# Side-chain substitutions at the interface between an antibody Fv and ORF45

The surface of ORF45 covered by the starting Fv comprised strands bearing both charged and aliphatic side chains, an adjoining loop and a helical tyrosine. All structures here were computed, and every verdict on binding came from a calculation on the predicted interface, with nothing measured.

Target sequence: MEYRTKDGDVVDDICYRQYGRSDYALQVYELNPGLAEYGPRLPAGLIIQLPEISKPETPELPKISLFD

Starting Fv: VH: EVQLVESGPALVKPTQTLTLTCSFSGFSLSTSIIDISWIRQPPGKALEWLALIDLSEGSDYITYSSSLKTRLTISKDTSKSQVVLTMTNMDPVDTATYYCARRDGLIGPNSPPFDLWGRGTLVTVSS VL: QPVLTQPPSASGTPGQRVTISCSGSSSNSGGYPVSWYQQVPGTAPKLLIYGNSNRPSGVPDRFSGSKSATSASLAISGLQSEDEADYYCAALGGGGGSGIVFGGGTKLTVL

This is the structural model for those sequences.
């Protein structure tokens, strides 16, 4: 998926906003050759690739059954 | 079938406001981040980038050339497949061919190239 | 406006290899991707190279791009008369800008 950066974005924060966790940053850098050369704070207007992460299906809890 | 077409007046008087329309067709806006820029070229001179607008649904990203930003306004109507540029207070030095050009976020990471250009429209500013 | 500097002209004879340089602070220091455009007089620019060295489909492999710490270069090998055109580099503007900057252009003459 694609994301247009805002001025001062940090890859860890982008991952946290996108996935609820920041530990996908390495995969972002792998998908975006040369991105690290902008430094830790990114300029506005870059179009970067974000990894497609398969989330586990979030099952609804069994209906009110904590003893089954 | 994938194309951009510029339209607008061929002749503008000094001090008037120029309005240019870029009509786009033949590509999807749902599969990637697409933006449109306006770029001008005075006769016999270099290309000069003017403005950019993101066409993605829900995006309000716009940026302007710092030297011209007080004279420029860019807008979009994706339902009509159009991008519009206005430039106020035209002067004979603004005589140029005006192009619209597309960038596709799937092409080249971080800063995509202008992979599609319109044919351009010549705007002459003369009394 | 930030400046990308190109030589104003270049020339070669058919079959030769010609290089065109593109230099400026943003193209030298930041890892900003450089793209190259060919413009035949009276026509719109056409993309030749993107991401410093990538060639889009339909562009002959005699066109190549590279980038060093000091500049970007477009190389044309096996020069042909149809290569006579203006050539422009482009990149993000200096200072981490959101704007795009074009070089001043190079007029290539095929002798």
């Amino acid at each position: 998926m694609e994301y247009r950066t805002k001025d001062g974005d940090v890859v860890d924060d982008i991952c946290y906003r996108q996935y609820g966790r920041s530990d996908y940053a390495l995969q972002v850098y792998e998908l975006n050759p040369g991105l690290a050369e902008y430094g830790p704070r990114l300029p506005a207007g870059l179009i970067i690739q974000l990894p497609e992460i398969s989330k586990p299906e979030t099952p609804e809890l069994p209906k009110i059954s904590l003893f089954d | 079938e994938v194309q951009l077409v510029e339209s607008g007046p061929a002749l503008v008087k000094p001090t008037q406001t120029l309005t240019l329309t870029c009509s786009f067709s033949g590509f999807s806006l749902s599969t990637s981040i697409i933006d449109i820029s306006w770029i001008r070229q005075p006769p016999g001179k270099a290309l000069e980038w003017l403005a950019l607008i993101d066409l993605s649904e829900g995006s309000d990203y716009i940026t302007y050339s710092s030297s011209l930003k007080t004279r420029l306004t860019i807008s979009k109507d994706t339902s009509k497949s159009q991008v519009v540029l206005t430039m106020t207070n035209m002067d004979p030095v603004d005589t140029a061919t005006y192009y619209c050009a597309r960038r596709d976020g799937l092409i080249g990471p971080n800063s995509p190239p202008f992979d599609l250009w319109g044919r351009g429209t010549l705007v002459t500013v003369s009394s | 406006q930030p400046v990308l500097t190109q030589p104003p002209s270049a020339s070669g004879t058919p079959g030769q290899r010609v290089t065109i340089s593109c230099s400026g602070s943003s193209s030298n220091s930041g890892g900003y991707p450089v793209s190259w455009y060919q413009q035949v007089p009276g026509t719109a620019p056409k993309l030749l190279i993107y991401g410093n060295s990538n060639r889009p489909s339909g562009v002959p492999d005699r066109f190549s791009g590279s980038k060093s710490a000091t500049s970007a270069s477009l190389a044309i090998s096996g020069l042909q008369s149809e290569d006579e055109a203006d050539y422009y580099c482009a990149a993000l503007g200096g200072g981490g800008g959101s704007g795009i900057v074009f070089g001043g252009g190079t007029k290539l003459t095929v002798l």

Numbering is sequential along each chain; binder residues carry the prefix VH or VL, and unprefixed residues belong to ORF45. In the starting model, R4 formed salt bridges with VH D35 and VH D54, lay against VH I33 and VH Y61, and sat near the like charge of VH R103. CDR-H3 reached E2, P33, Y38, I47 and Q49, while VL Y32 rested on Y38. Each variant was made from, and compared with, the best design up to that point, termed the parent.

1. VH I33→E + VH Y61→W + VL G97→Y was predicted to be strongly deleterious. In the parent, VH I33 of CDR-H1 lay against E2, Y3, R4 and I47, VH Y61 of CDR-H2 met R4 and G45, and VL G97 had no stable contact. The variant could not be placed reliably. Repulsion between the new glutamate and E2 may have contributed, but no substitution was tested separately.

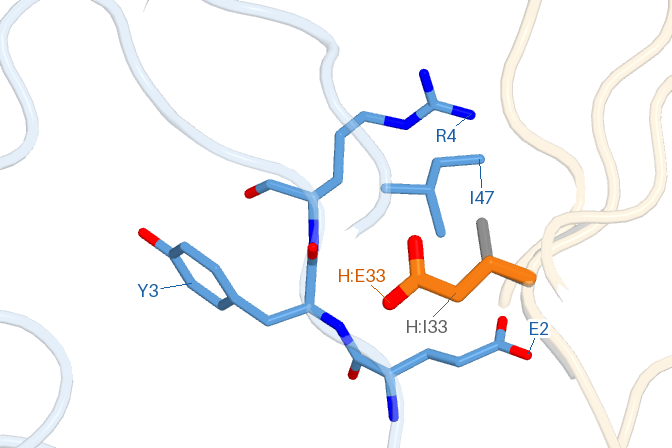
VH I33→E overlaid on the parent pose, with the old side chain gray, the new one orange and target residues E2, Y3, R4 and I47 blue. Here and below, any dashes link polar atoms that lie close in one sampled model; the text goes by what most predictions agree on, which may be fewer bonds.

2. VH Y61→G + VH G105→A + VH P112→Y was heavily disfavored by the calculation. It removed the ring beside R4 and enlarged two CDR-H3 residues: VH G105, whose backbone had bonded to Q49, and VH P112, which had rested on I47. Without a dependable model, lost packing could not be distinguished from crowding.

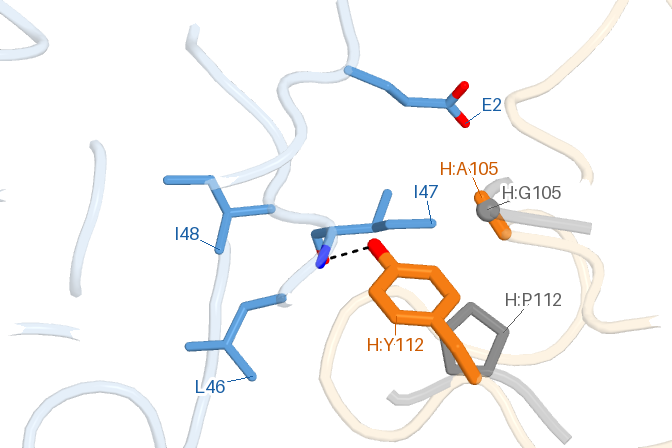
VH P112→Y and VH G105→A with target residues E2, L46, I47 and I48.

3. For VH I33→M + VH L106→Y + VL G31→D, the predicted effect was severely damaging. Both VH residues had made backbone hydrogen bonds to E2, whereas VL G31 had only grazed E37 and Y38. No well-defined complex emerged, possibly because of altered packing around E2 or an added acid near E37.

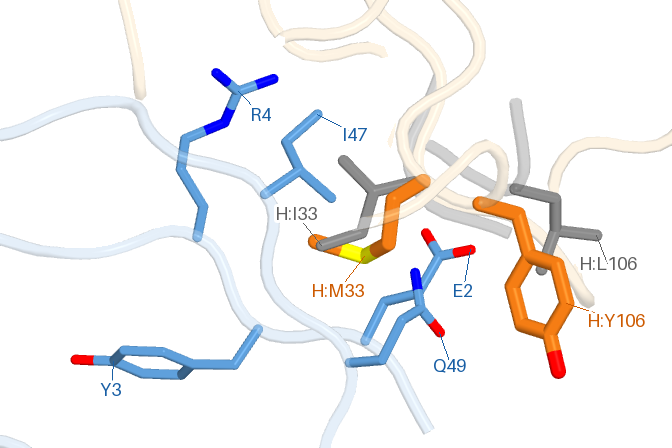
VH I33→M and VH L106→Y overlaid on the parent pose beside E2, Y3, R4, I47 and Q49.

4. VH N110→V was predicted to be beneficial and was carried forward. This CDR-H3 asparagine had hydrogen-bonded to the backbone of P33 and touched Y38. Valine gave up that bond but nestled among N32, L35, Y38 and L46, retaining the main-chain bond to I47, which suggested that this largely apolar patch suited a hydrophobic side chain. VL P33 also gained contact with E37 and Y38, and VL L92 with P43. E2 lost its packing with VH L106, but also its proximity to the like-charged VH D104.

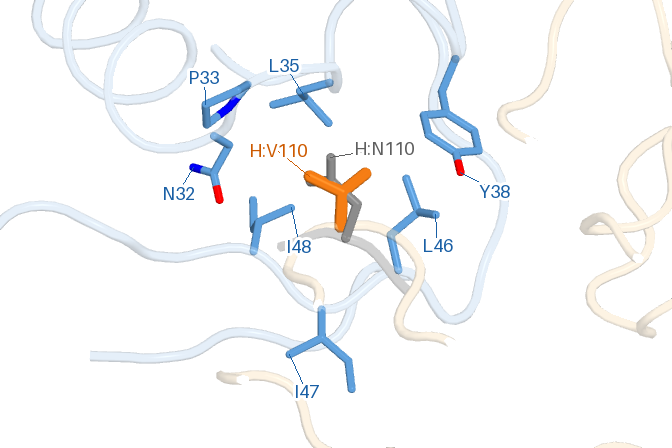
VH N110→V among target residues N32, P33, L35, Y38, L46, I47 and I48.

5. VH D54→T + VH R103→K + VL Y32→K was disfavored by the calculation. Threonine forfeited the CDR-H2 salt bridge and scarcely reached R4, and VH I33 lost contact with Y3. VH K103 only brushed G45, while VL K32 still lay against Y38. The lost ion pair or aromatic ring may have outweighed any relief of repulsion at R4.

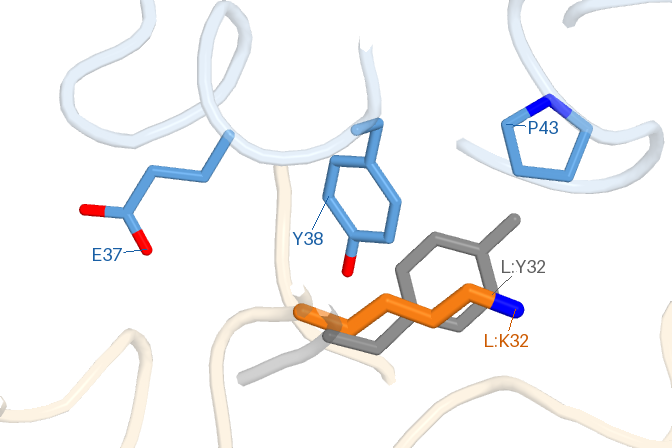
VL Y32→K with target residues E37, Y38 and P43.

6. VH G105→H was predicted to be highly deleterious. Glycine had made only glancing contact with E2, I47 and Q49, and the variant had no reliable binding geometry. The CDR-H3 loop of this parent may have accommodated the imidazole poorly.

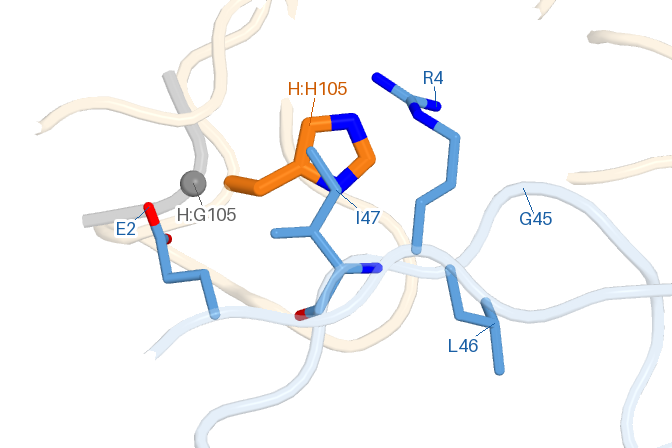
VH G105→H overlaid on the parent pose near E2, R4, G45, L46 and I47.

7. The combination VH S32→N + VH R103→L + VL L92→P was predicted to be damaging. VH N32, like the serine, hardly reached E2, and VH L103 removed the positive charge near R4 without making a stable contact. In CDR-L3, VL L92 had packed against Y38 and P43, but proline merely skimmed Y38. VH V110 also parted from L46, and VH P112 from I47, so diminished apolar packing was a plausible cause.

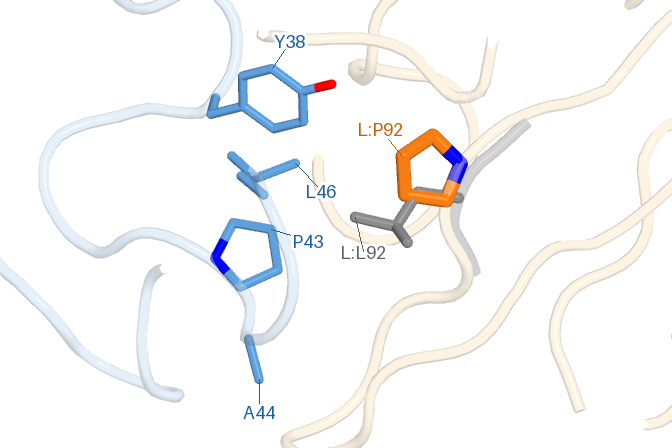
VL L92→P with target residues Y38, P43, A44 and L46.

8. With VL Y32→N, the predicted effect was deleterious. Asparagine maintained this CDR-L1 position's contact with Y38, yet VL P33 lost E37 and VL L92 lost Y38. The broad tyrosine ring may therefore have helped to seat its neighbors against the target helix.

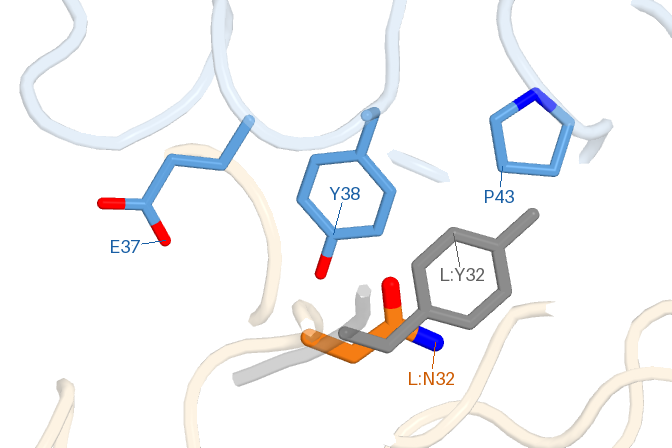
VL Y32→N beside target residues E37, Y38 and P43.

9. VH D54→W was strongly disfavored by the calculation. Aspartate had both packed against R4 and paired with its charge, and the variant could not be positioned with confidence. A bulky, neutral indole cannot form that salt bridge and may also have crowded the arginine.

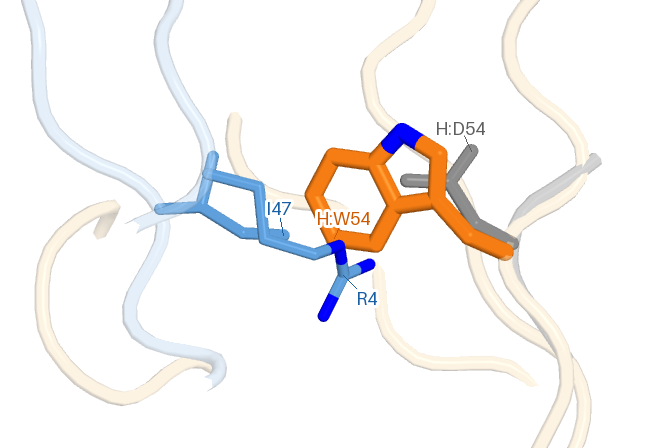
VH D54→W overlaid on the parent pose with R4 and I47.

10. VH V110→S was predicted to be damaging. The main-chain bond to I47 survived, but the packing against N32, L35, Y38 and L46 disappeared. Both serine and asparagine thus fared worse than valine, supporting the inference that apolar contact mattered here.

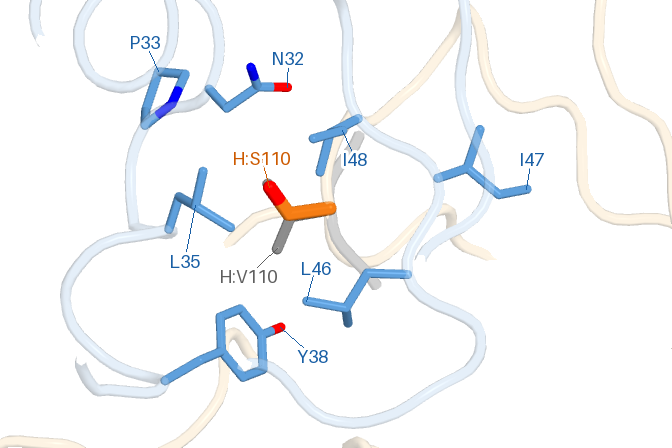
VH V110→S among target residues N32, P33, L35, Y38, L46, I47 and I48.

11. VL I100→H was favored by the calculation, and this variant became the parent. Neither side chain at this CDR-L3 position made a persistent contact with ORF45, although VL Y32 gained packing against P43. The effect may have been indirect; the residue's own contacts did not explain it.

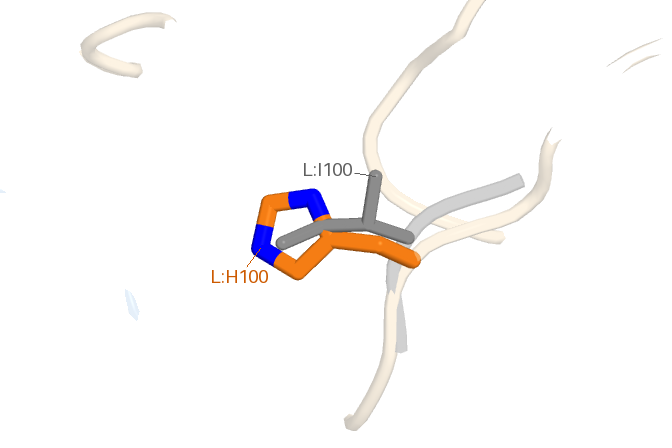
VL I100→H, with no target residue close enough to be drawn.

12. VL Y32→M was predicted to be severely deleterious. Tyrosine had spanned Y38 and P43, whereas methionine reached only Y38. VL P33 lost E37 and VL L92 lost P43, although VH L106 gained a backbone bond to E2. Hydrophobicity alone appeared insufficient to replace the flat, rigid ring.

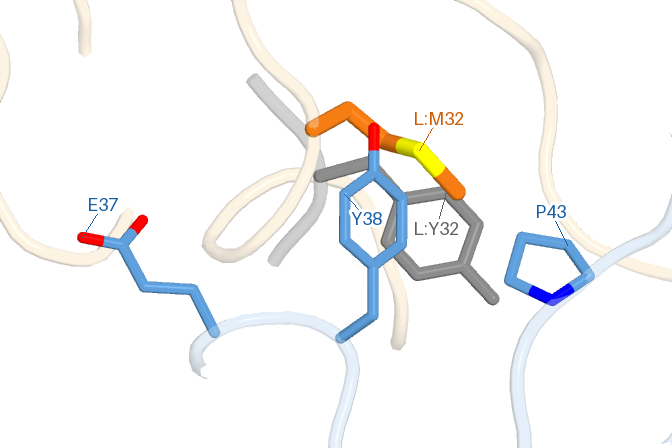
VL Y32→M beside target residues E37, Y38 and P43.

13. VH R103→I + VH G105→H + VL G94→S was predicted to be advantageous, and all three substitutions were carried forward. VH I103 had no stable contact, giving up arginine's bond to the G45 backbone but removing the like charge near R4. VH H105 replaced glycine's marginal contacts with a hydrogen bond to R4 and packing against I47, and VL S94 newly brushed D7. The pose shifted: VH P109 made a main-chain bond with I47, the VH V110 backbone bonded to Y38, and VL Y32 bonded to the R41 backbone. VH I33 lost its bond to E2, and both it and VH D54 ceased packing against R4. Since the same histidine was strongly disfavored in variant 6, its effect appeared to depend on context. Removing the arginine may have let it approach R4, but the two variants also differed in VL.

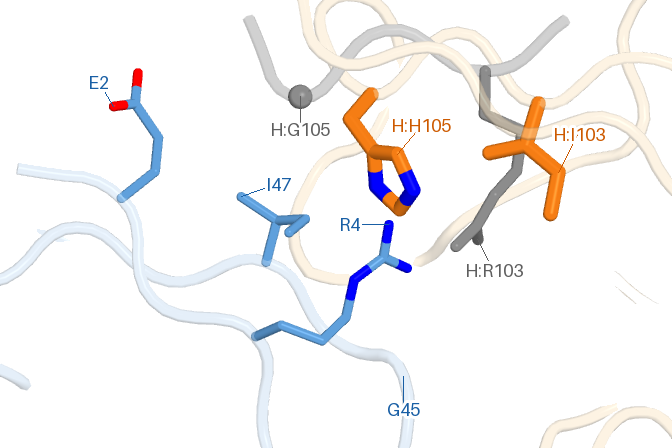
VH G105→H and VH R103→I with target residues E2, R4, G45 and I47.

14. VH G108→S was disfavored by the calculation. Neither residue engaged the target consistently, yet the bonds from VH H105 to R4 and from VH P109 to I47 were lost. VH V110 traded N32 for G34, while VH D54 regained packing against R4 and VL P33 against E37. Glycine may have permitted a CDR-H3 conformation that aligned those hydrogen bonds.

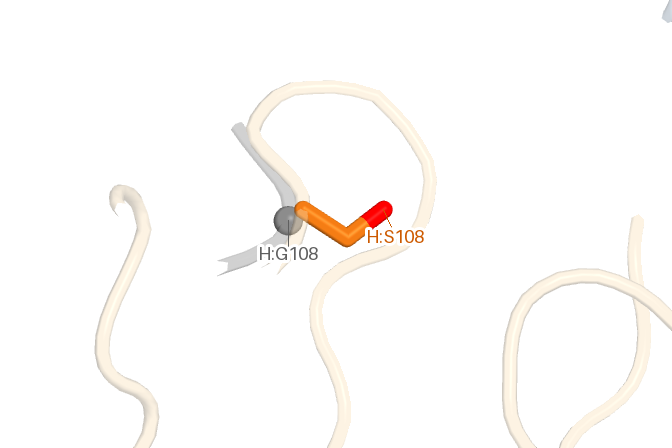
VH G108→S, with no target residue near enough to be shown.

15. For VH H105→V + VH V110→G + VL Y32→R, the predicted effect was highly damaging. The substitutions removed the imidazole bonded to R4, the valine lodged against N32, L35 and Y38, and the ring spanning Y38 and P43. No trustworthy pose was obtained, and the cost could not be apportioned among them.

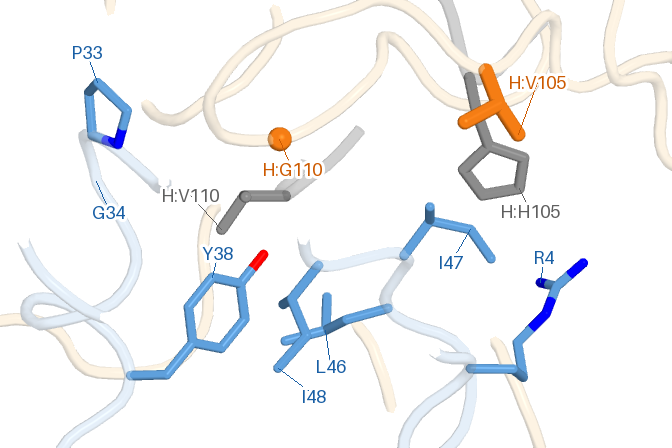
VH V110→G and VH H105→V overlaid on the parent pose with R4, P33, G34, Y38, L46, I47 and I48.

16. VH I33→V + VH D35→E + VL S94→D was predicted to be strongly deleterious. In the parent, these positions respectively touched E2 and I47, formed a salt bridge with R4, and grazed D7. The variant's placement was uncertain. Although both VH changes were conservative, altered side-chain length may have spoiled the fit, and the new aspartate may have repelled D7.

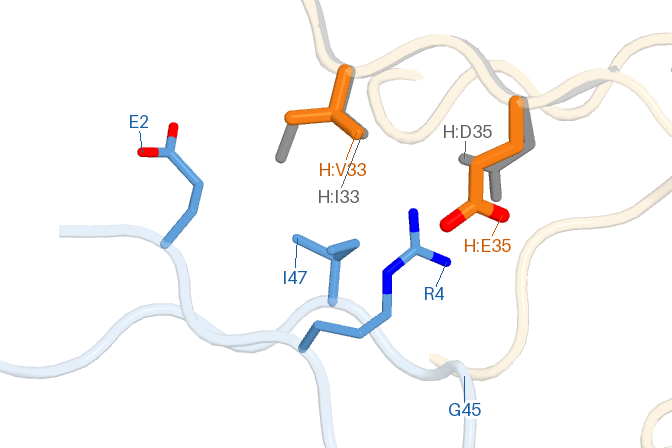
VH I33→V and VH D35→E overlaid on the parent pose beside E2, R4, G45 and I47.

17. VH P113→G was predicted to be approximately neutral, and the parent was retained. This CDR-H3 position had no stable target contact before or after. The bonds from VH H105 to R4 and from VH P109 to I47 nevertheless disappeared, and VH V110 exchanged packing against Y38 for G34. Losing the same bonds at no evident cost cast doubt on them as the sole explanation for variant 14.

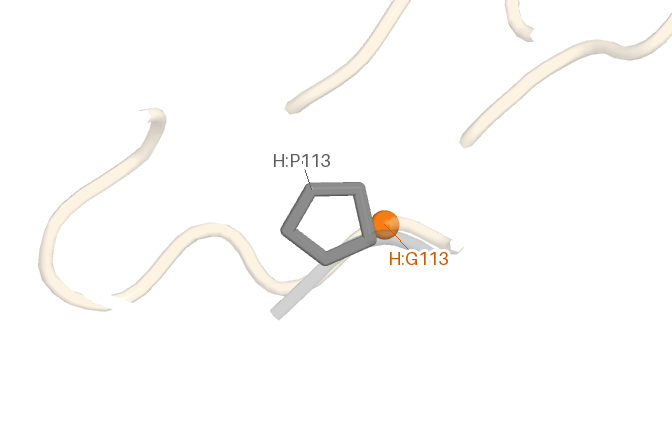
VH P113→G, with no target residue within drawing range.

The best design overall was variant 13, whose predicted binding was far better than that of the starting Fv and whose interface was modelled with confidence. It carried VH R103→I + VH G105→H + VH N110→V + VL G94→S + VL I100→H.

Final Fv: VH: EVQLVESGPALVKPTQTLTLTCSFSGFSLSTSIIDISWIRQPPGKALEWLALIDLSEGSDYITYSSSLKTRLTISKDTSKSQVVLTMTNMDPVDTATYYCARIDHLIGPVSPPFDLWGRGTLVTVSS VL: QPVLTQPPSASGTPGQRVTISCSGSSSNSGGYPVSWYQQVPGTAPKLLIYGNSNRPSGVPDRFSGSKSATSASLAISGLQSEDEADYYCAALGSGGGSGHVFGGGTKLTVL

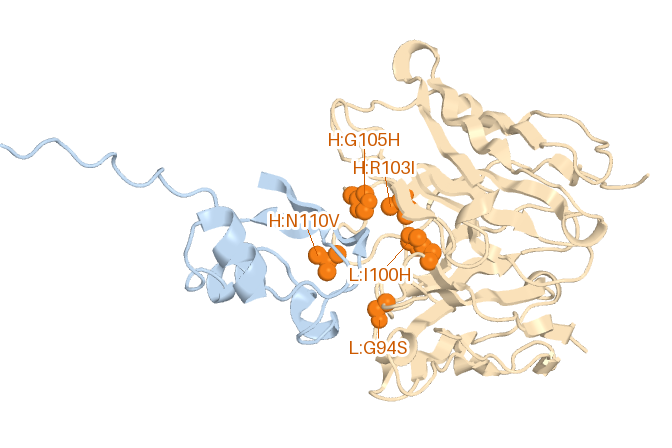
The whole final complex, with ORF45 pale blue, the Fv pale orange and the side chains that differ from the start as orange spheres.

Taken together, the predictions favored a binder that met R4 with acids and the Y38 region with apolar and aromatic side chains. Single substitutions gave the clearest evidence: valine was preferred to asparagine or serine at VH 110, against N32, L35 and Y38, and tyrosine to asparagine or methionine at VL 32, against Y38 and P43. VL P33 and VL L92 extended this packing. Around R4, the favored arrangement kept aspartates at VH 35 and VH 54 and tyrosine at VH 61, with VH I33 covering E2 and I47. Histidine at VH 105 was favored only in a background that included an uncharged VH 103. In CDR-L3, the VL G95 backbone and VL S98 supplied hydrogen bonds to D7, and VL H100 was preferred without a direct contact.

The calculations argued against bulk in place of VH D54, small polar residues at VH 110, loss of the VL Y32 ring and serine in place of VH G108. Added acids near E2, D7 or E37 also accompanied strongly disfavored outcomes, although only in combination with other substitutions.